The site on this GIY-YIG nuclease family protein posed a problem of mixed chemistry: a binder had to accommodate arginines, lysines and polar loops while covering the few nonpolar side chains among them. Every structure and binding effect described here came from computation, and none from experiment.

Target sequence: MKLEEFEKIKYEYIKNRKSSFKGCLNRADDIKKADFNGVYVVLNENDEVVYIGSAYTNRFTIKNRLTIHLNGDKSNATIVNYLIKKEKISRDNAKKKILEYKFVAYEFDSIEYKLIENVDGLYNSKGRK

Starting minibinder, 90 residues: MTLPEVLAEHERLVRYFVKSSAEEMEEIFDQLLEQGMTEEEERELVRLYSQFNDAVLDFNEAEENEDEAGMRANLARERELGRQMEALIN

Predicted starting complex, target first:
């Protein structure tokens, strides 16, 4: 395929986004609705973006990623650990605080996500992150 | 089981099955395949893990709402799903 033809297909993918929705981290049904691959953003109580993540493997969805963030035991990469460091609060209080946050989930096919993420000359397929 | 015991058991199960990162979970599944888990068993384990996540989310909501009956019901779901996942792994 010539580069010019690929660029047209790439724009078609970017323009034709699937569904998106906003949900609450304290509503189990909102999180369960995000049982698909894509990108998610987490919003604090002031609707400010505090975390951006993705789920693009064949095993795990945005639901699974958010479950890890809410319930993960230990990680410097989780939102709970960020809150502990930034707010200087206990883990229990950070877990309570994150339940007041919201998220926006954007559904992308794992191939579509790679096309969007890698628009500027990235390679096919990475391993798991 | 007292309410504090319900909370403690829930936290034990979550710590055991919900790892701290998606990379850690992917590595565990890759190792299971390498050790002989079939693709069919992997799909079943992925499905059970997704249902375990549902039960954990339902438990969290019940706890937020001070719904003790919901907490107990979802702990029972977590325990049963945990047994099923262990049976596939072993």
């Amino acid at each position: 395929m010539k580069l010019e033809e690929f660029e047209k297909i790439k724009y078609e993918y970017i323009k034709n986004r699937k569904s998106s929705f906003k949900g609450c981290l304290n509503r189990a049904d909102d999180i369960k609705k995000a049982d698909f691959n894509g990108v998610y953003v987490v919003l604090n109580e002031n609707d400010e973006v505090v975390y951006i993540g993705s789920a693009y493997t064949n095993r795990f969805t945005i639901k699974n990623r958010l479950t890890i963030h809410l319930n993960g035991d230990k990680s410097n990469a989780t939102i709970v650990n960020y809150l502990i460091k930034k707010e200087k609060i206990s883990r229990d209080n950070a877990k309570k605080k994150i339940l007041e946050y919201k998220f926006v989930a954007y559904e992308f096919d794992s191939i579509e996500y790679k096309l969007i993420e890698n628009v500027d000359g990235l390679y096919n397929s990475k391993g798991r992150k | 089981m007292t309410l504090p015991e319900v909370l403690a058991e829930h936290e034990r199960l979550v710590r055991y099955f919900v790892k701290s990162s998606a990379e850690e979970m992917e590595e565990i599944f890759d190792q299971l395949l390498e050790q002989g888990m079939t693709e069919e068993e992997e799909r079943e384990l992925v499905r059970l893990y997704s249902q375990f996540n549902d039960a954990v989310l339902d438990f969290n909501e019940a706890e937020e709402n001070e719904d003790e009956a919901g907490m107990r019901a979802n702990l029972a779901r977590e325990r049963e799903l945990g047994r099923q996942m262990e049976a596939l792994i072993n």

In the starting model, the binder's Glu26, Asp30 and Glu42 surrounded target Arg59, while its Met25, Phe29 and Tyr49 lay against target Phe60. Its third helix ran past target Lys63, Thr67 and Asn71. Each variant was compared with the parent sequence, meaning the best design up to that point.

## Ser21Leu + Asp30Glu

Ser21Leu + Asp30Glu underperformed the parent sequence by a wide margin in silico. In a binder loop, Ser21 had grazed target Ile68, whereas leucine found no steady partner. Glu30, in helix 2, kept the salt bridge to target Arg59, but binder Ala22 lost contact with target Arg65. These modest differences did not explain so large a drop.

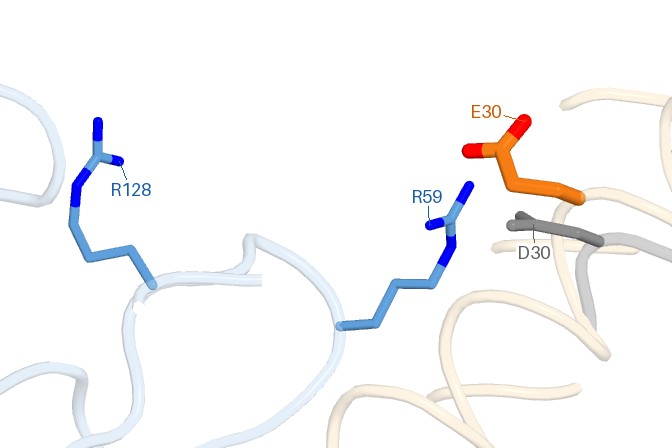
Asp30Glu is shown with target Arg59 and Arg128, the old side chain in gray, the new in orange and the target residues in blue. These views use one predicted model apiece and draw its polar contacts as dashes; the text goes by what most predictions agree on, which may be fewer bonds.

## Val14Thr + Lys19Ser

Val14Thr + Lys19Ser outperformed the parent sequence in silico and was carried forward. Threonine in helix 1 rested against target Asn71, as valine had. In the loop, Lys19 had only brushed target Ile68, while Ser19 hydrogen-bonded through its backbone to target Asn76. Binder Glu23 also gained a salt bridge to target Arg65. The loop may have settled more favorably, although neither change was tested alone against this parent.

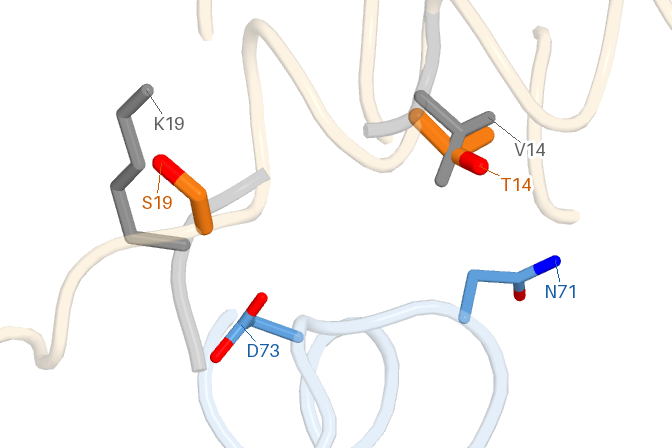
Lys19Ser and Val14Thr are shown with target Asn71 and Asp73.

## Glu64Tyr

With Glu64Tyr, the variant outperformed its parent in silico and became the parent sequence. Glutamate in helix 3 had scarcely reached target Asn26 and Leu99. Tyrosine lay against both and against target Glu100, to which it also hydrogen-bonded. A ring tipped with a hydroxyl probably suited this patch by offering both nonpolar surface and a donor for the carboxylate.

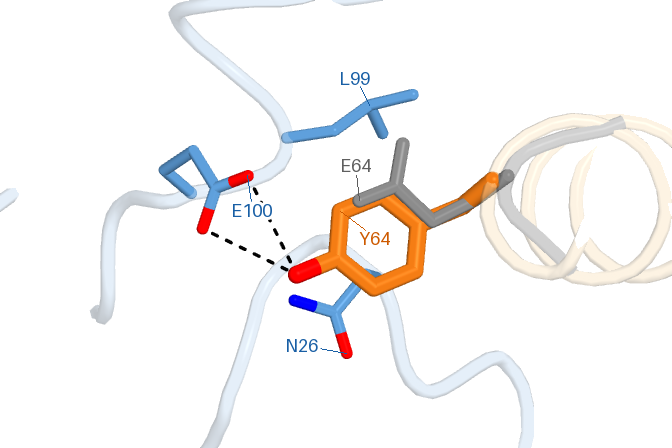
Glu64Tyr is shown with target Asn26, Leu99 and Glu100.

## Ala22Asn

Ala22Asn performed about as well as the parent sequence in silico and was not kept. This helix 2 position stayed against target Phe60 and exchanged contact with target Arg65 for a hydrogen bond to the backbone of target Thr61. Binder Glu23 lost its salt bridge, so gain and loss may have cancelled.

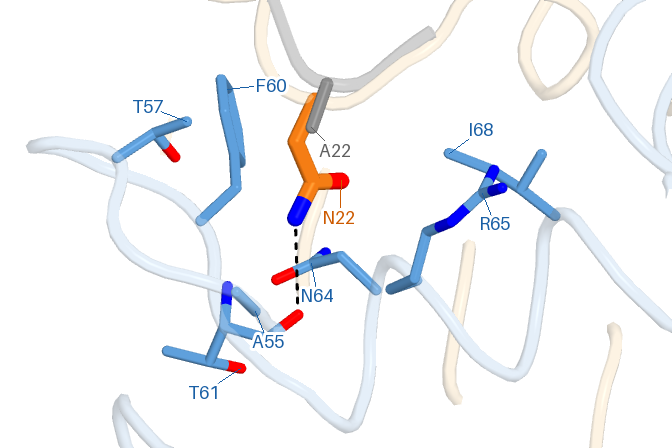
Ala22Asn is shown with target residues including Phe60, Thr61 and Arg65.

## Ser19Lys + Tyr64Glu

Ser19Lys + Tyr64Glu, which restored two starting residues, greatly underperformed in silico. Lys19 replaced the bond to target Asn76 with a backbone-to-backbone bond to target Asp73. Glu64 gave up the ring's packing and its bond to target Glu100, a residue that another acid could repel. The result fit an important role for tyrosine, though either change could have contributed.

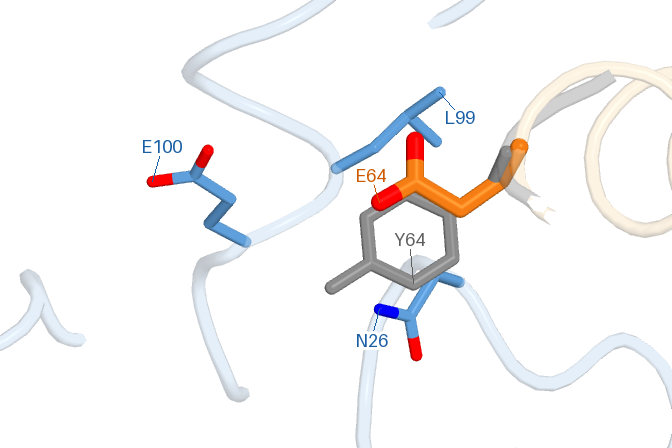
Tyr64Glu is shown with target Asn26, Leu99 and Glu100.

## Ser20Asn + Glu42Asp

Ser20Asn + Glu42Asp left computed performance essentially unchanged, and the parent sequence stood. Loop position 20 only skimmed the target with either side chain. In helix 3, the shorter aspartate still reached target Arg59, suggesting some freedom in the length of this acid.

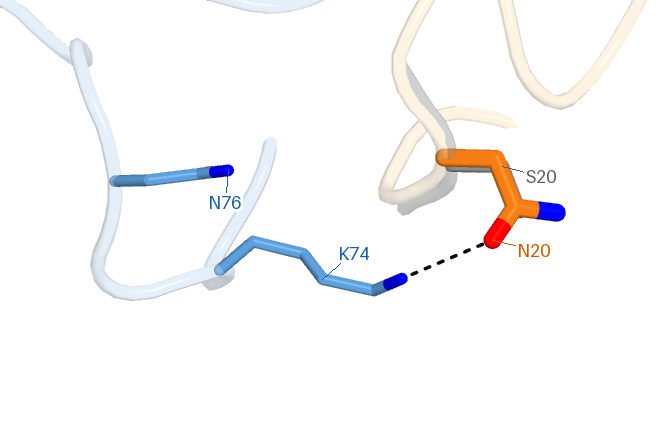
Ser20Asn is shown with target Lys74 and Asn76.

## Met25Trp

Met25Trp roughly matched the parent sequence in silico and was set aside. Both side chains leaned from helix 2 onto target Phe60, and the larger indole found no additional partner.

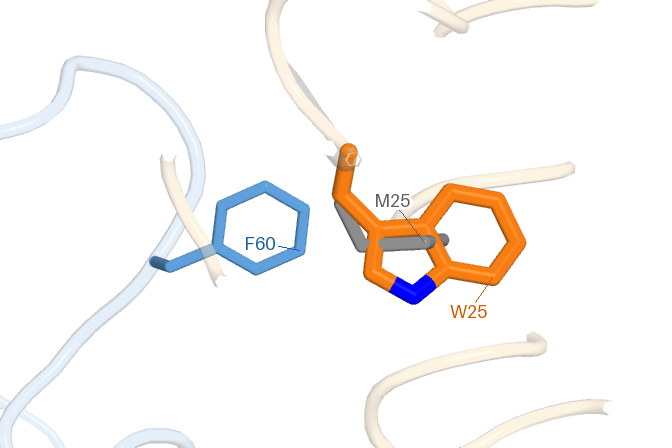
Met25Trp is shown with target Phe60.

## Asp58Val

No clear difference emerged in silico with Asp58Val, so aspartate stayed. In helix 3, it had formed a salt bridge with target Lys32 while sitting near the like charge of target Asp29. Valine lost both and touched target Ala28 instead. Removing an attraction together with a repulsion plausibly left little net effect.

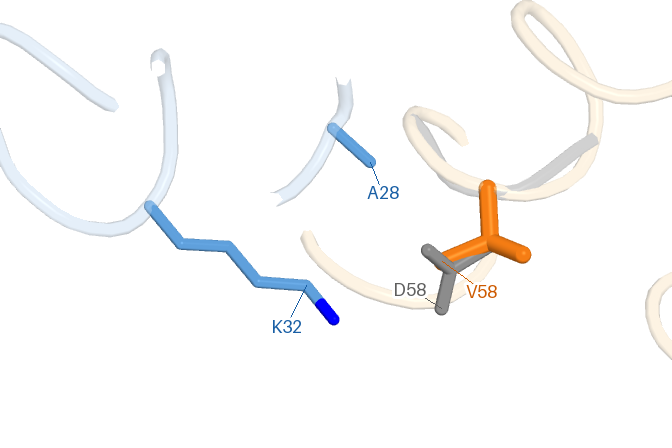
Asp58Val is shown with target Ala28 and Lys32.

## Glu26Tyr + Glu61His

In silico, Glu26Tyr + Glu61His underperformed the parent sequence severely. From helix 2, Glu26 had made a salt bridge to target Arg59 and hydrogen bonds to target Thr57 and the backbone of target Asn58 and Arg59. Tyrosine kept the Thr57 bond but lost the bridge and the bonds to the target backbone. In helix 3, His61 bonded to the backbone of target Asn26 instead of Ala28. Losing the carboxylate at 26 was a likely cause, but the pair did not isolate it.

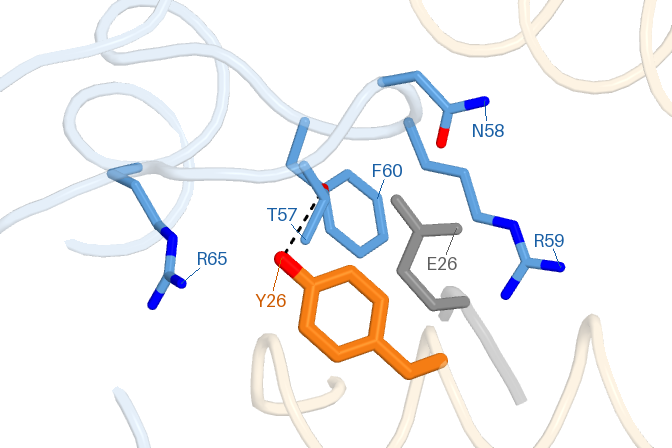
Glu26Tyr is shown with target Thr57, Asn58, Arg59, Phe60 and Arg65.

## Glu26Asp

Glu26Asp came out about level with the parent sequence in silico and was not adopted. The shorter acid kept the salt bridge to target Arg59 and the hydrogen bond to target Thr57. It no longer bonded to the target backbone, which suggested that those bonds were dispensable.

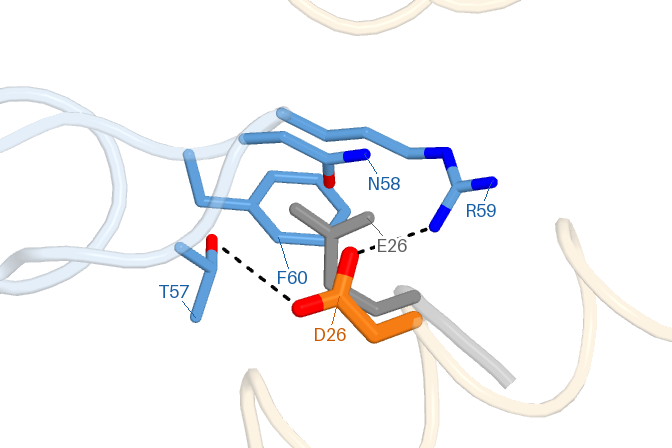
Glu26Asp is shown with target Thr57, Asn58, Arg59 and Phe60.

## Phe29Tyr + Glu61Gln

Phe29Tyr + Glu61Gln neither outperformed nor underperformed in silico, leaving the parent sequence in place. The ring at 29, in helix 2, still covered target Arg59 and Phe60. Glutamine preserved the hydrogen bond to the backbone of target Ala28, so position 61 apparently needed no charge.

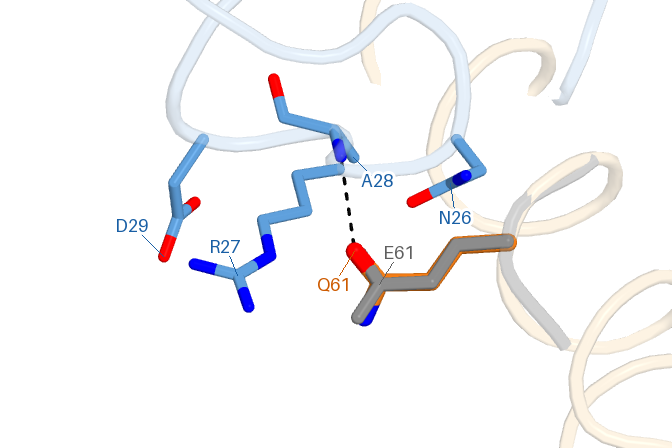
Glu61Gln is shown with target Asn26, Arg27, Ala28 and Asp29.

## Glu23Trp + Tyr64Lys

The variant with Glu23Trp + Tyr64Lys underperformed heavily in silico. Tryptophan in helix 2 lost the salt bridge to target Arg65 and made no lasting contact. Lys64 formed a salt bridge with target Glu100 but no longer lay against target Leu99. The Ala22Asn variant had lost the Arg65 bridge without a clear penalty, which pointed tentatively to the missing tyrosine ring.

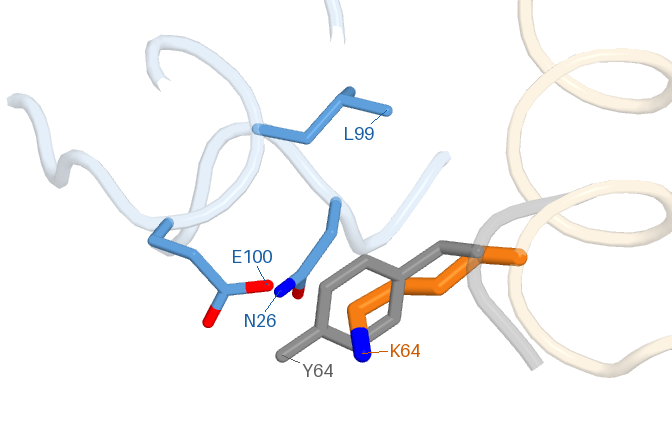
Tyr64Lys is shown with target Asn26, Leu99 and Glu100.

## His10Met

His10Met underperformed the parent sequence in silico. Histidine in helix 1 had hydrogen-bonded to target Asn71, while methionine held no steady contact. A largely nonpolar thioether is a poor partner for an amide, so the lost bond was the probable cause.

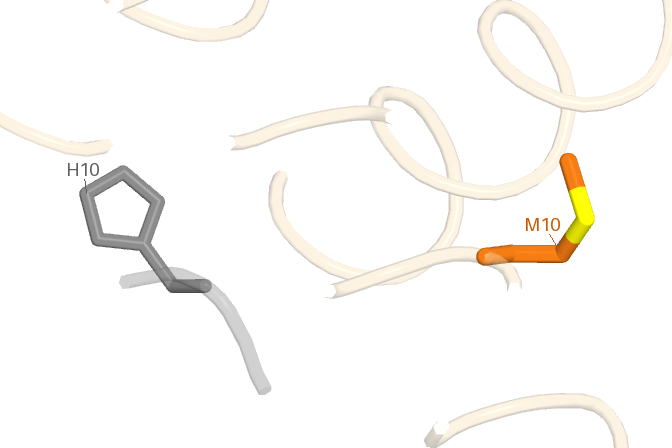
His10Met is shown with the old binder laid onto the new pose and no target residue near enough to draw.

## Met25Leu

Met25Leu was comparable to the parent sequence in silico, and methionine was retained. Leucine met target Phe60 just as methionine and tryptophan had, suggesting that this helix 2 position accepted hydrophobic side chains of quite different shapes.

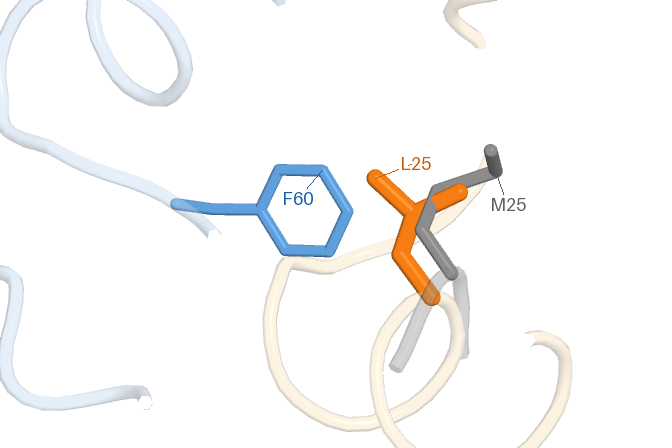
Met25Leu is shown with target Phe60.

## Glu26Leu

Glu26Leu gave a variant that underperformed in silico. Leucine still touched target Thr57, Arg59 and Phe60, but the position's salt bridge and hydrogen bonds disappeared, as did contacts made by binder Ser19, Glu23 and Glu61. Together with the aspartate and tyrosine variants, this implied that the target loop favored an acid over packing alone.

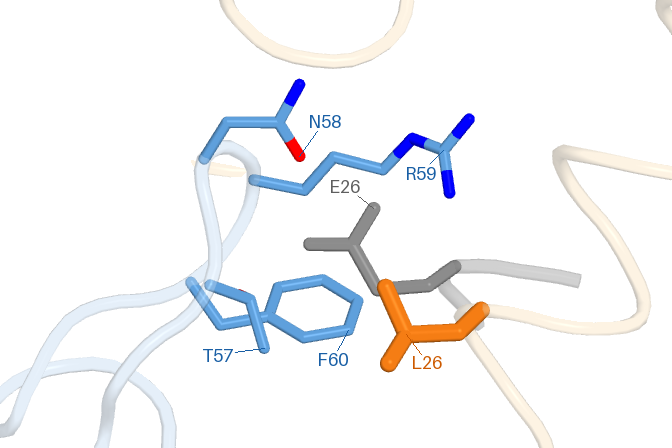
Glu26Leu is shown with target Thr57, Asn58, Arg59 and Phe60.

## Val18Ile

Val18Ile made no appreciable difference in silico and was not carried forward. In the binder loop, isoleucine remained against target Thr67 and Ile68 but lost contact with target Asn71. The extra carbon brought no evident benefit.

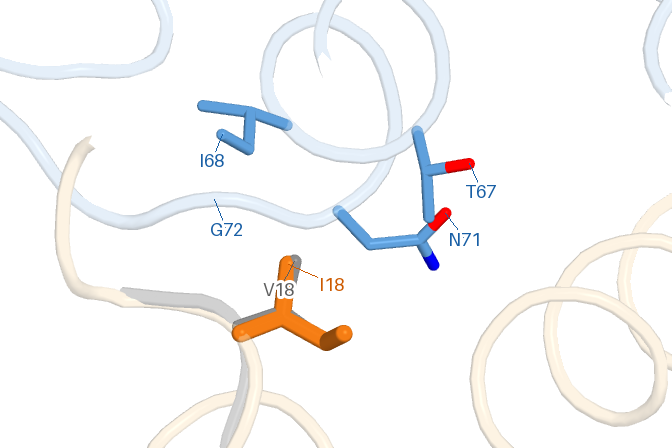
Val18Ile is shown with target Thr67, Ile68, Asn71 and Gly72.

## What the predictions favored

The best design carried Val14Thr + Lys19Ser + Glu64Tyr. It far outperformed the starting design in silico, and its interface was predicted with confidence.

Final sequence: MTLPEVLAEHERLTRYFVSSSAEEMEEIFDQLLEQGMTEEEERELVRLYSQFNDAVLDFNEAEYNEDEAGMRANLARERELGRQMEALIN

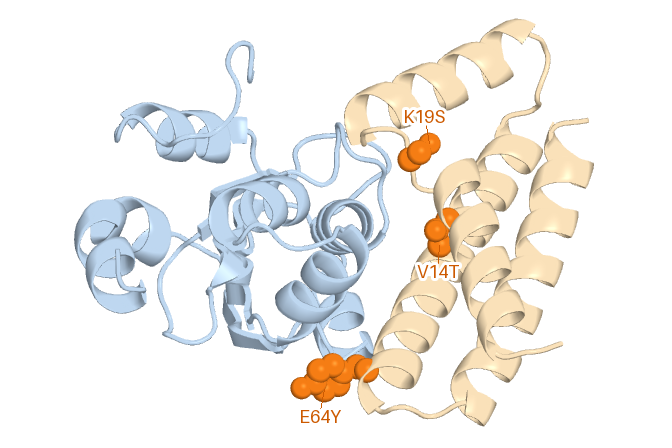
The final complex is shown with the target in pale blue, the binder in pale orange and the side chains that differ from the start as orange spheres.

The predictions favored an acid of either length at binder position 26, facing target Thr57 and Arg59. They also favored tyrosine at 64, over target Asn26, Leu99 and Glu100, and a hydrogen-bonding histidine at 10, beside target Asn71. Binder Thr14 and Ser19 were favored as a pair.

Around target Phe60, binder position 25 accepted methionine, leucine or tryptophan, and position 29 accepted phenylalanine or tyrosine. Binder acids at 30 and 42 completed the cluster around target Arg59. The binder's Ser50, Asn53, Asp54, Leu57 and Asn60 lined target Lys63, Thr67 and Asn71, but were never varied.

The models argued against replacing the acid at 26 or the histidine at 10 with a nonpolar side chain, and against a charged residue in place of Tyr64. They also disfavored Ser21Leu + Asp30Glu, for unclear reasons. Extra bulk at binder positions 18 and 25 offered no predicted gain in binding.